# Substitutions in a nanobody designed against 4-oxalocrotonate tautomerase

The target is 4-oxalocrotonate tautomerase from Gammaproteobacteria.

Target sequence: MADLLAWIKSREEIVIMPKLDLTLNTQLPEEEVKKVVTELTSLTQVLLGKDPKVTRIHIYQNRSQCFVNAAYINESSVFDLVIYITKGTNTEEQKAQWLLATYQFLSEVLGGRGSQQPNYISIFELDARNWGYNGLSQYTRNH

Starting nanobody, numbered sequentially along the chain: QVQLQESGGGLVQAGGSLRLSCAASGNTSNIVRMGWYRQAPGKEREFVAAIVLDILPNYADSVKGRFTISRDNAKNTVYLQMNSLKPEDTAVYYCASRWGRYWGQGTQVTVSS

A model of the two together, with the target as the first chain:
Amino acid sequence: MADLLAWIKSREEIVIMPKLDLTLNTQLPEEEVKKVVTELTSLTQVLLGKDPKVTRIHIYQNRSQCFVNAAYINESSVFDLVIYITKGTNTEEQKAQWLLATYQFLSEVLGGRGSQQPNYISIFELDARNWGYNGLSQYTRNH
Amino acid sequence: QVQLQESGGGLVQAGGSLRLSCAASGNTSNIVRMGWYRQAPGKEREFVAAIVLDILPNYADSVKGRFTISRDNAKNTVYLQMNSLKPEDTAVYYCASRWGRYWGQGTQVTVSS
Repeated sequence: MADLLAWIKSREEIVIMPKLDLTLNTQLPEEEVKKVVTELTSLTQVLLGKDPKVTRIHIYQNRSQCFVNAAYINESSVFDLVIYITKGTNTEEQKAQWLLATYQFLSEVLGGRGSQQPNYISIFELDARNWGYNGLSQYTRNH
Repeated sequence: QVQLQESGGGLVQAGGSLRLSCAASGNTSNIVRMGWYRQAPGKEREFVAAIVLDILPNYADSVKGRFTISRDNAKNTVYLQMNSLKPEDTAVYYCASRWGRYWGQGTQVTVSS
């Protein structure tokens, strides 16, 4: 606990708000959405050292069509998760642990476990100069 | 493909302590989260505590300050130290991994007044 908190504080100047986009081919009850965003926030804090107060998650629960080999998928849950982080703020081990943990969690709670279709989880690393918020890059905010 | 075995349950007087253990065996190399749930007779199973790796514990409000979860990653074993036990803590305690993908058989904890 103390070692993680110290690590987070030492990285605070570089570790800046992640953004997560979760796309589902199903609609979740509001209670389940709350459970999902709470746990994704926790895993992102523990495994990537990101501050939960600035971790944004968008949930896309639309009726969008999903196709594989040009065939419509409608009998099983699939999910797609993307996270955007600043390049160089996470190690390969941290990223691997995050990919595994988020897959295991989402598989269990969203029914992706045993799905015949792959469930994609992607990490987009952006140069600090190439993204930001409220009109300033992440680079500008830390320099 | 993961087996979970609880131990350490029993009968204890109110105010007493117990320490539960849960050993994971099988394909354990990818277990990130382990935890404890409990079920009293006639009630739904409820969350007690969980830990991600050996770093971030999380507790149900009803047990905060009394229970401590810890984990030995090398042994793939999670522990629940239960102090200041109350009769309302009486339940079957279940170990779970991977957010409930795998469950143990449960161990009975009975707290007498």

All structures and binding effects here are computed estimates that would need testing at the bench.

## 1. N58K+R98N

N58K+R98N against the starting design: the predicted advantage goes to the variant. In CDR2, N58 has no stable partner, whereas the longer, positive K58 forms a salt bridge with target E39 and a hydrogen bond to target S42. In CDR3, N98 keeps the arginine's contact with target Q104 and adds a hydrogen bond to it.

There are costs, including the binder's R33 salt bridge to E39 and its N30 backbone hydrogen bond to Q104. This comparison cannot divide the credit between the substitutions, and both enter the baseline.

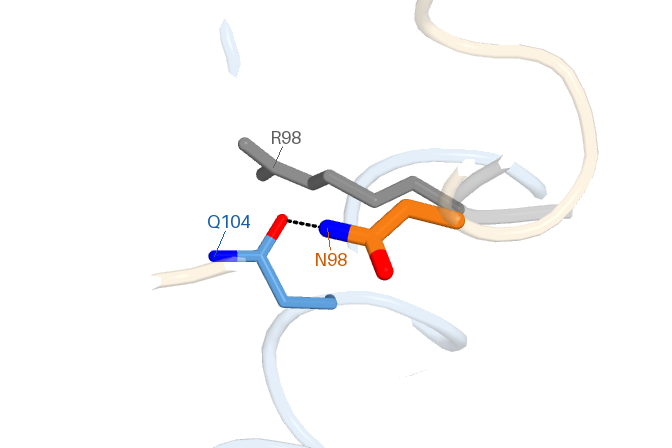
R98N beside target Q104, with the old side chain in gray, the new one in orange and target residues in blue. Here and below, any dashes link polar atoms that lie close in one sampled model; a bond that most other predictions lack is treated as absent in the text.

## 2. K58N

K58N is predicted to be a setback. Restoring the asparagine removes the links to target E39 and S42, and binder V32 also loses touch with target Q104. Since N98 is still present, this reversal suggests that the lysine contributes in its own right, probably through its reach and charge. K58 stays.

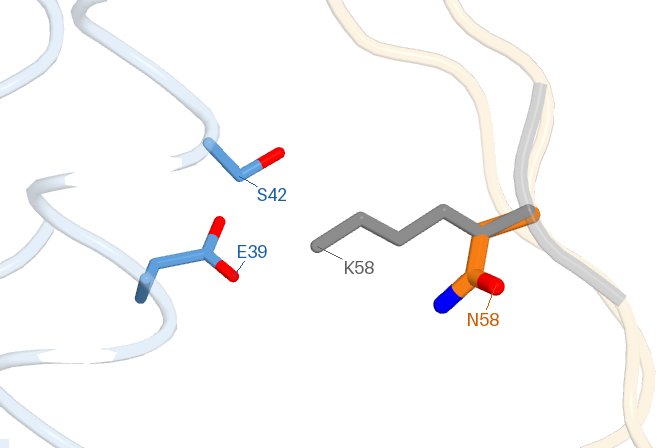
K58N with target E39 and S42.

## 3. L53T

The L53T variant is predicted to bind less strongly than the baseline. L53, in CDR2, rests against target L47 and Q97, while threonine only grazes V46 and L47. A short, partly polar side chain seems unable to cover this largely hydrophobic helical surface, so leucine is retained.

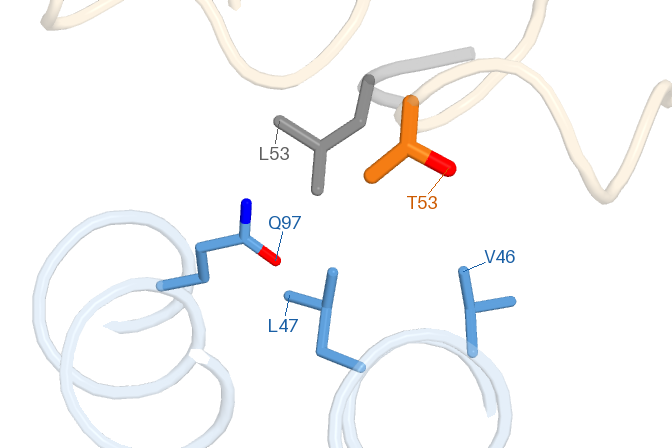
L53T with target V46, L47 and Q97.

## 4. N98Q

Introducing N98Q is expected to lower binding. The baseline's N98 lies against target Q104 and hydrogen-bonds to it. Glutamine offers the same amide one methylene farther out, which may spoil the fit, but the variant cannot be placed reliably enough to tell. N98 is kept.

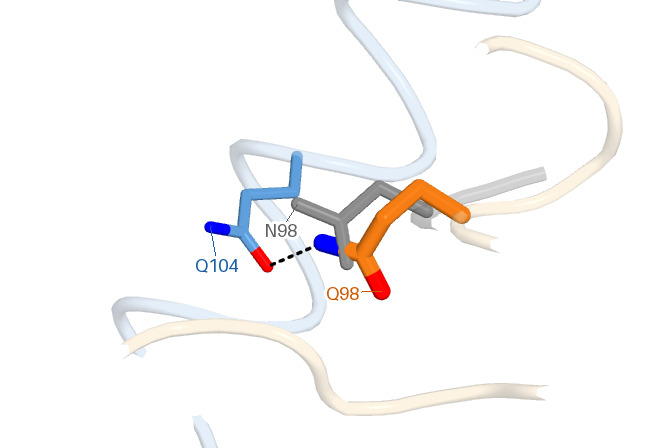
N98Q next to target Q104.

## 5. W99F

W99F is predicted to be strongly unfavorable for binding. W99, in CDR3, spans target E39, L43, Q104, F105 and E108, and hydrogen-bonds to E39. Phenylalanine is still aromatic, but it is smaller and lacks the indole NH. No dependable binding mode emerges, so I can only infer that size, the hydrogen bond or both matter. The tryptophan remains.

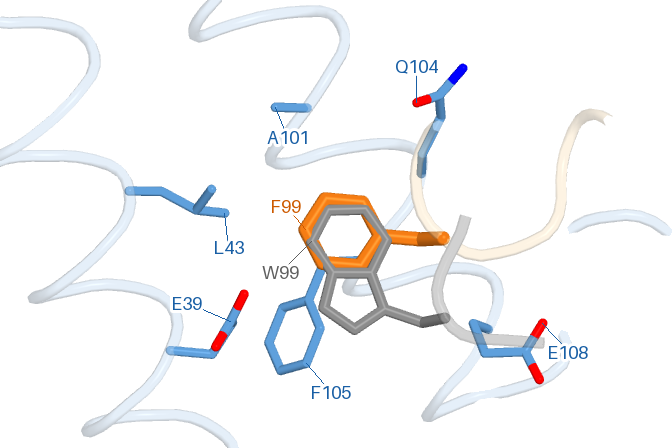
W99F among target E39, L43, A101, Q104, F105 and E108.

## 6. L53I+R101Y

The computed outcome of L53I+R101Y is a large loss of binding. Isoleucine changes the branching of the side chain that meets target L47 and Q97. Tyrosine replaces binder R101, a CDR3 residue lying against target E108 and R113.

Removing a positive charge near R113 might ease repulsion, but it also takes that charge away from acidic E108. With the variant's placement uncertain, I cannot blame either substitution alone, and neither is kept.

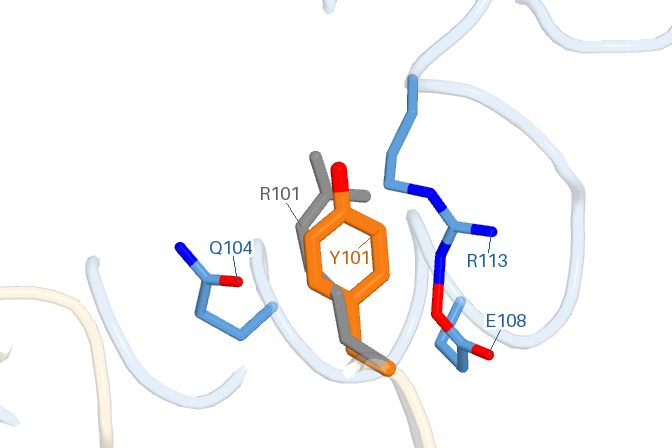
R101Y near target Q104, E108 and R113, with the variant superimposed on the earlier design's pose.

## 7. V32M+W99Q

V32M+W99Q against the baseline: the prediction favors the baseline by a wide margin. V32, in CDR1, sits compactly against target L100, A101 and Q104, where methionine would be longer and more flexible. Glutamine at binder position 99 can donate a hydrogen bond but has no broad ring to cover target L43 and F105.

The variant has no trustworthy pose. Given W99F, losing tryptophan could be explanation enough, and the baseline stands.

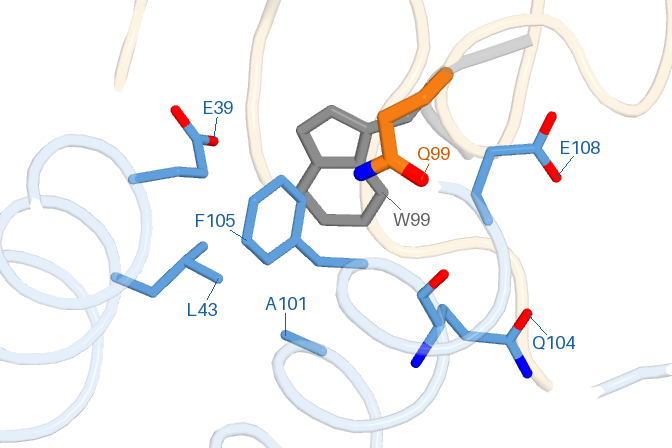
W99Q laid onto the earlier design's pose, with target E39, L43, A101, Q104, F105 and E108.

## 8. V32Y+W99L

V32Y+W99L is expected to be a major setback. It puts a bulky ring where valine meets target L100 and A101, and replaces the indole with a smaller aliphatic group that cannot hydrogen-bond to target E39. Crowding at one site and an unfilled space at the other are both plausible, but the modelled complex is too uncertain to show either. Both substitutions are dropped.

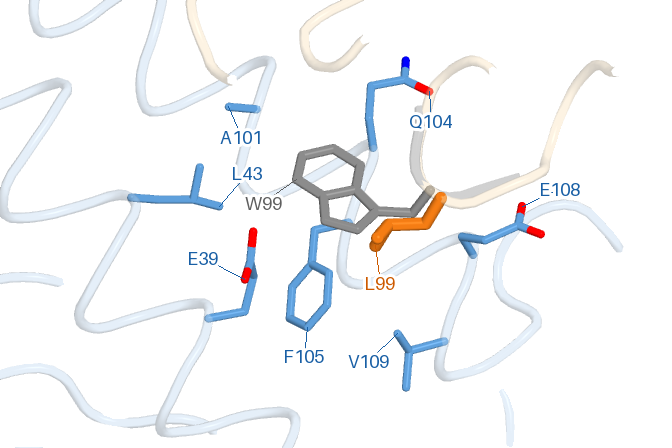
W99L overlaid on the earlier design's pose, with target E39, L43, A101, Q104, F105, E108 and V109.

## 9. L53F

The L53F variant is predicted to bind more strongly. Phenylalanine preserves leucine's contacts with target L47 and Q97 and extends to L100. The larger ring appears to bury more hydrophobic surface, consistent with threonine's poorer showing here.

The gain comes even though binder K58 loses its salt bridge to target E39, and binder N98 and W99 give up some packing against Q104 and E108, respectively. F53 joins the baseline.

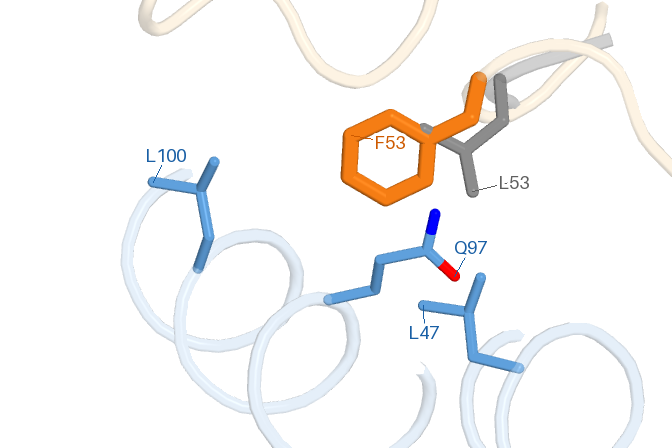
L53F with target L47, Q97 and L100.

## 10. F53Q

Introducing F53Q is expected to lower binding sharply. Glutamine still reaches target L47 but loses Q97 and L100. Binder R33 regains its salt bridge with target E39, yet this and other recovered contacts do not compensate. A flexible amide seems a poor replacement for a broad nonpolar face, and F53 stays.

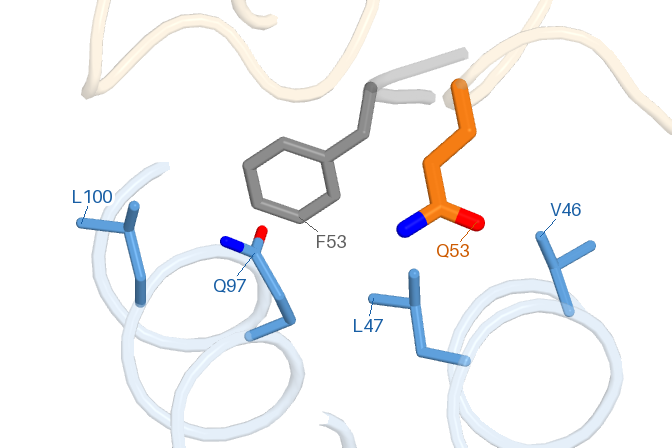
F53Q with target V46, L47, Q97 and L100.

## 11. P57L

P57L is predicted to be favorable for binding. The CDR2 proline makes no lasting contact, whereas leucine settles against target S42 and V46. Binder R33 also bridges to target E39 again, although binder V52 loses contact with L43.

The added hydrophobic contact is the simplest explanation, though releasing proline's backbone constraint may help too. L57 is carried forward.

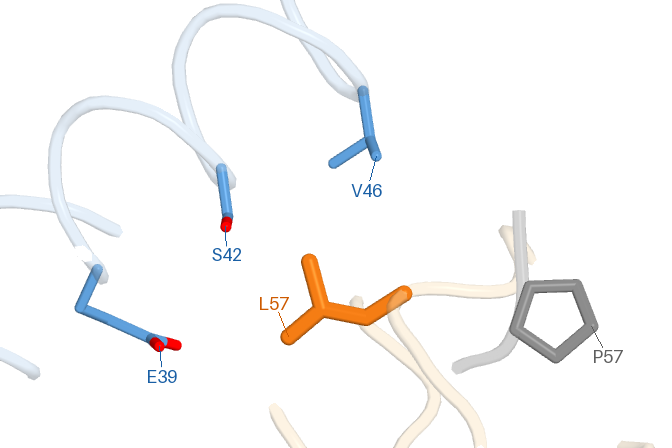
P57L with target E39, S42 and V46.

## 12. W99K

The computed outcome of W99K is a large loss of binding. Lysine could in principle pair with target E39 or E108, but its thin chain cannot reproduce the indole's coverage of L43, Q104 and F105. The variant finds no convincing pose, which suggests that complementary charge is not enough here. W99 is retained.

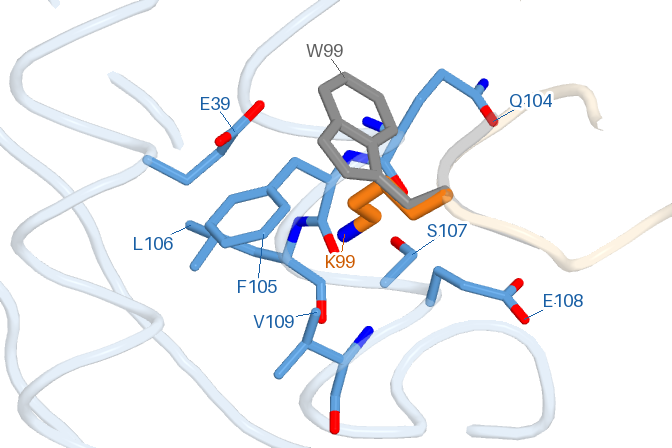
W99K placed on the earlier design's pose, with target E39, Q104, F105, L106, S107, E108 and V109.

## 13. F53T

F53T against the baseline: a large predicted advantage to the baseline. Like glutamine, threonine keeps target L47 and loses Q97 and L100. Binder K58 recovers its links to target E39 and S42, while binder R33 loses its salt bridge.

Among the single substitutions at position 53, phenylalanine ranks above leucine and leucine above threonine, as expected if nonpolar coverage is what counts. F53 remains.

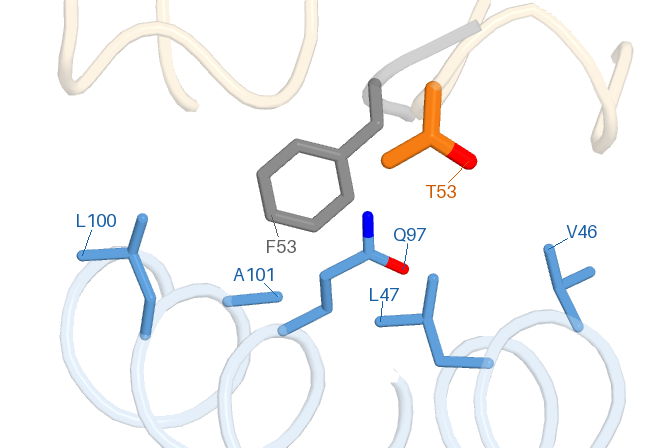
F53T with target V46, L47, Q97, L100 and A101.

## 14. V32D+L56M

V32D+L56M is predicted to be a severe setback. Aspartate brings a charge to where valine meets target L100, A101 and Q104, while methionine replaces a CDR2 leucine that only brushes target V46.

I suspect the cost of burying a carboxylate, but the paired substitutions and an unreliable pose leave that unproven. The baseline is unchanged.

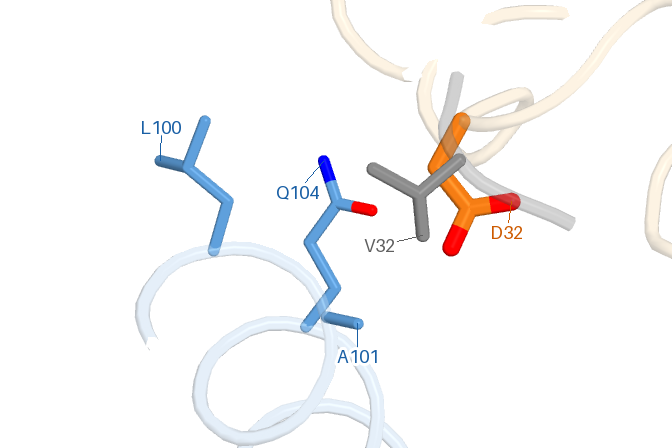
V32D facing target L100, A101 and Q104.

## 15. V32N+W99F

The V32N+W99F variant is expected to bind far less strongly. Asparagine makes the small side chain beside target L100 and A101 polar, and phenylalanine again removes the donor for target E39. The binder cannot be positioned with any certainty. Since W99F alone already does poorly, this tells us little about N32, and neither is adopted.

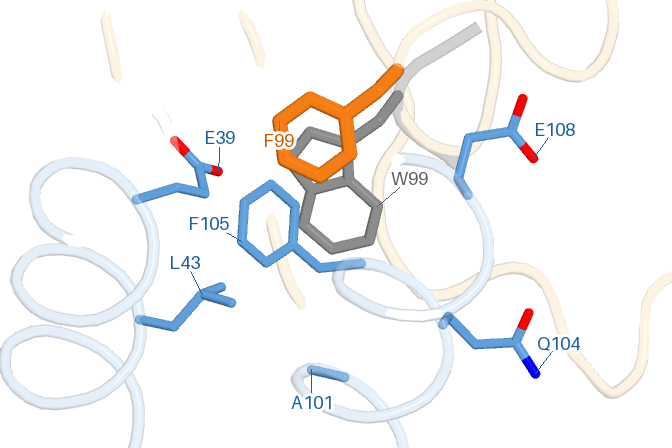
W99F superimposed on the earlier design's pose, with target E39, L43, A101, Q104, F105 and E108.

## 16. I55K+Y102S

Introducing I55K+Y102S is expected to raise binding. In CDR2, I55 only skims target V46 and L47. Lysine lies against V46 and hydrogen-bonds to target Q97, a good match for its nonpolar stem and polar tip. At CDR3 position 102, neither tyrosine nor serine holds a steady target contact.

Elsewhere, binder N98 switches its hydrogen bond from target Q104 to E108, and binder N30 and V52 gain contacts with Q104 and V46, respectively. K55 makes the visible difference, but S102 could act through the loop's shape, so the credit stays with the pair. Both enter the baseline.

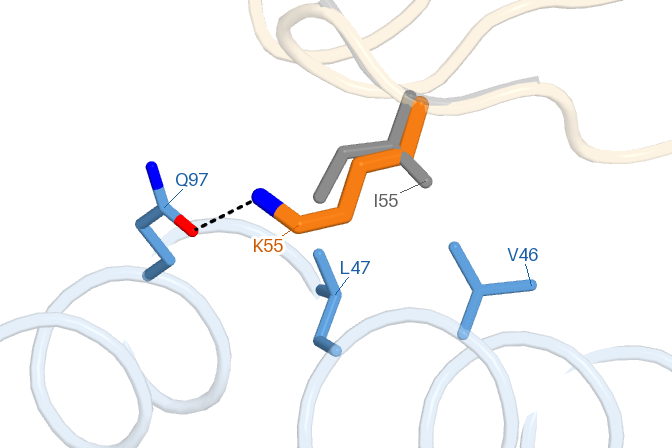
I55K with target V46, L47 and Q97.

## 17. W99F

W99F is predicted to be strongly unfavorable on this baseline too. This time the contacts can be read: phenylalanine touches only target E108, giving up L43, Q104, F105 and E39, along with the hydrogen bond to E39 and a backbone hydrogen bond to E108.

Binder K58 replaces R33 as the salt-bridge partner of E39, and binder L56 gains contacts, without making up the loss. The smaller ring apparently cannot hold CDR3 in the same seat, and W99 is kept.

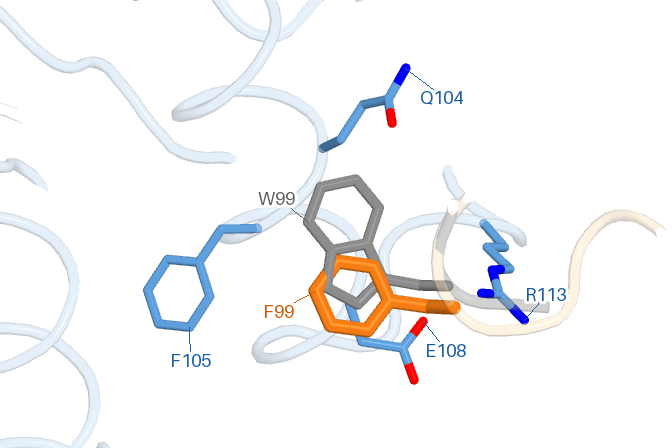
W99F with target Q104, F105, E108 and R113, the old binder laid onto the new pose.

## The final design and what the target favors

The best design is candidate 16, carrying L53F+I55K+P57L+N58K+R98N+Y102S. It is predicted to bind far better than the start, with a confidently modelled interface.

Final sequence: QVQLQESGGGLVQAGGSLRLSCAASGNTSNIVRMGWYRQAPGKEREFVAAIVFDKLLKYADSVKGRFTISRDNAKNTVYLQMNSLKPEDTAVYYCASNWGRSWGQGTQVTVSS

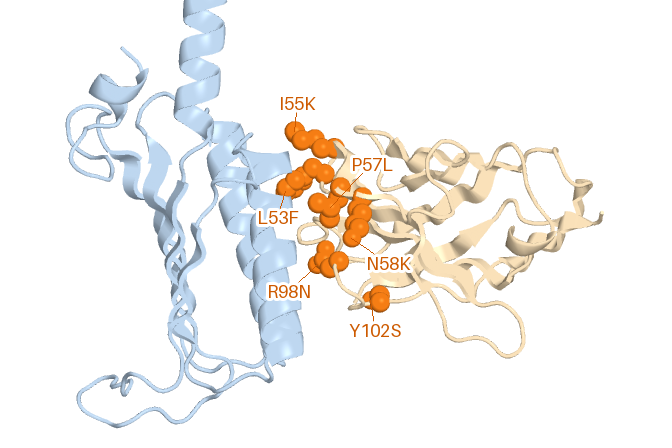
The final complex, with the target in pale blue, the binder in pale orange and side chains that differ from the start as orange spheres.

The predictions favor broad nonpolar coverage of the target's helices. Binder position 99 calls for tryptophan, which covers target L43, Q104 and F105 while hydrogen-bonding to E39. Position 53 does best with a large hydrophobic ring across target L47, Q97 and L100. Binder V52 and L57 extend the coverage around target V46. Binder V32 suits target L100 and A101, though its replacements are only tested in pairs.

Around this core, the models favor polar groups of suitable reach: binder K55 to target Q97, binder N98 and R101 to target E108, and a positive charge near target E39. Binder R33 supplies that charge in the final design, where K58, helpful earlier, no longer shows a steady contact.

The predictions argue against replacing W99, even with phenylalanine, against smaller polar residues at binder position 53, and against lengthening N98 to glutamine. A salt bridge recovered elsewhere does not make up for lost coverage at position 53 or 99.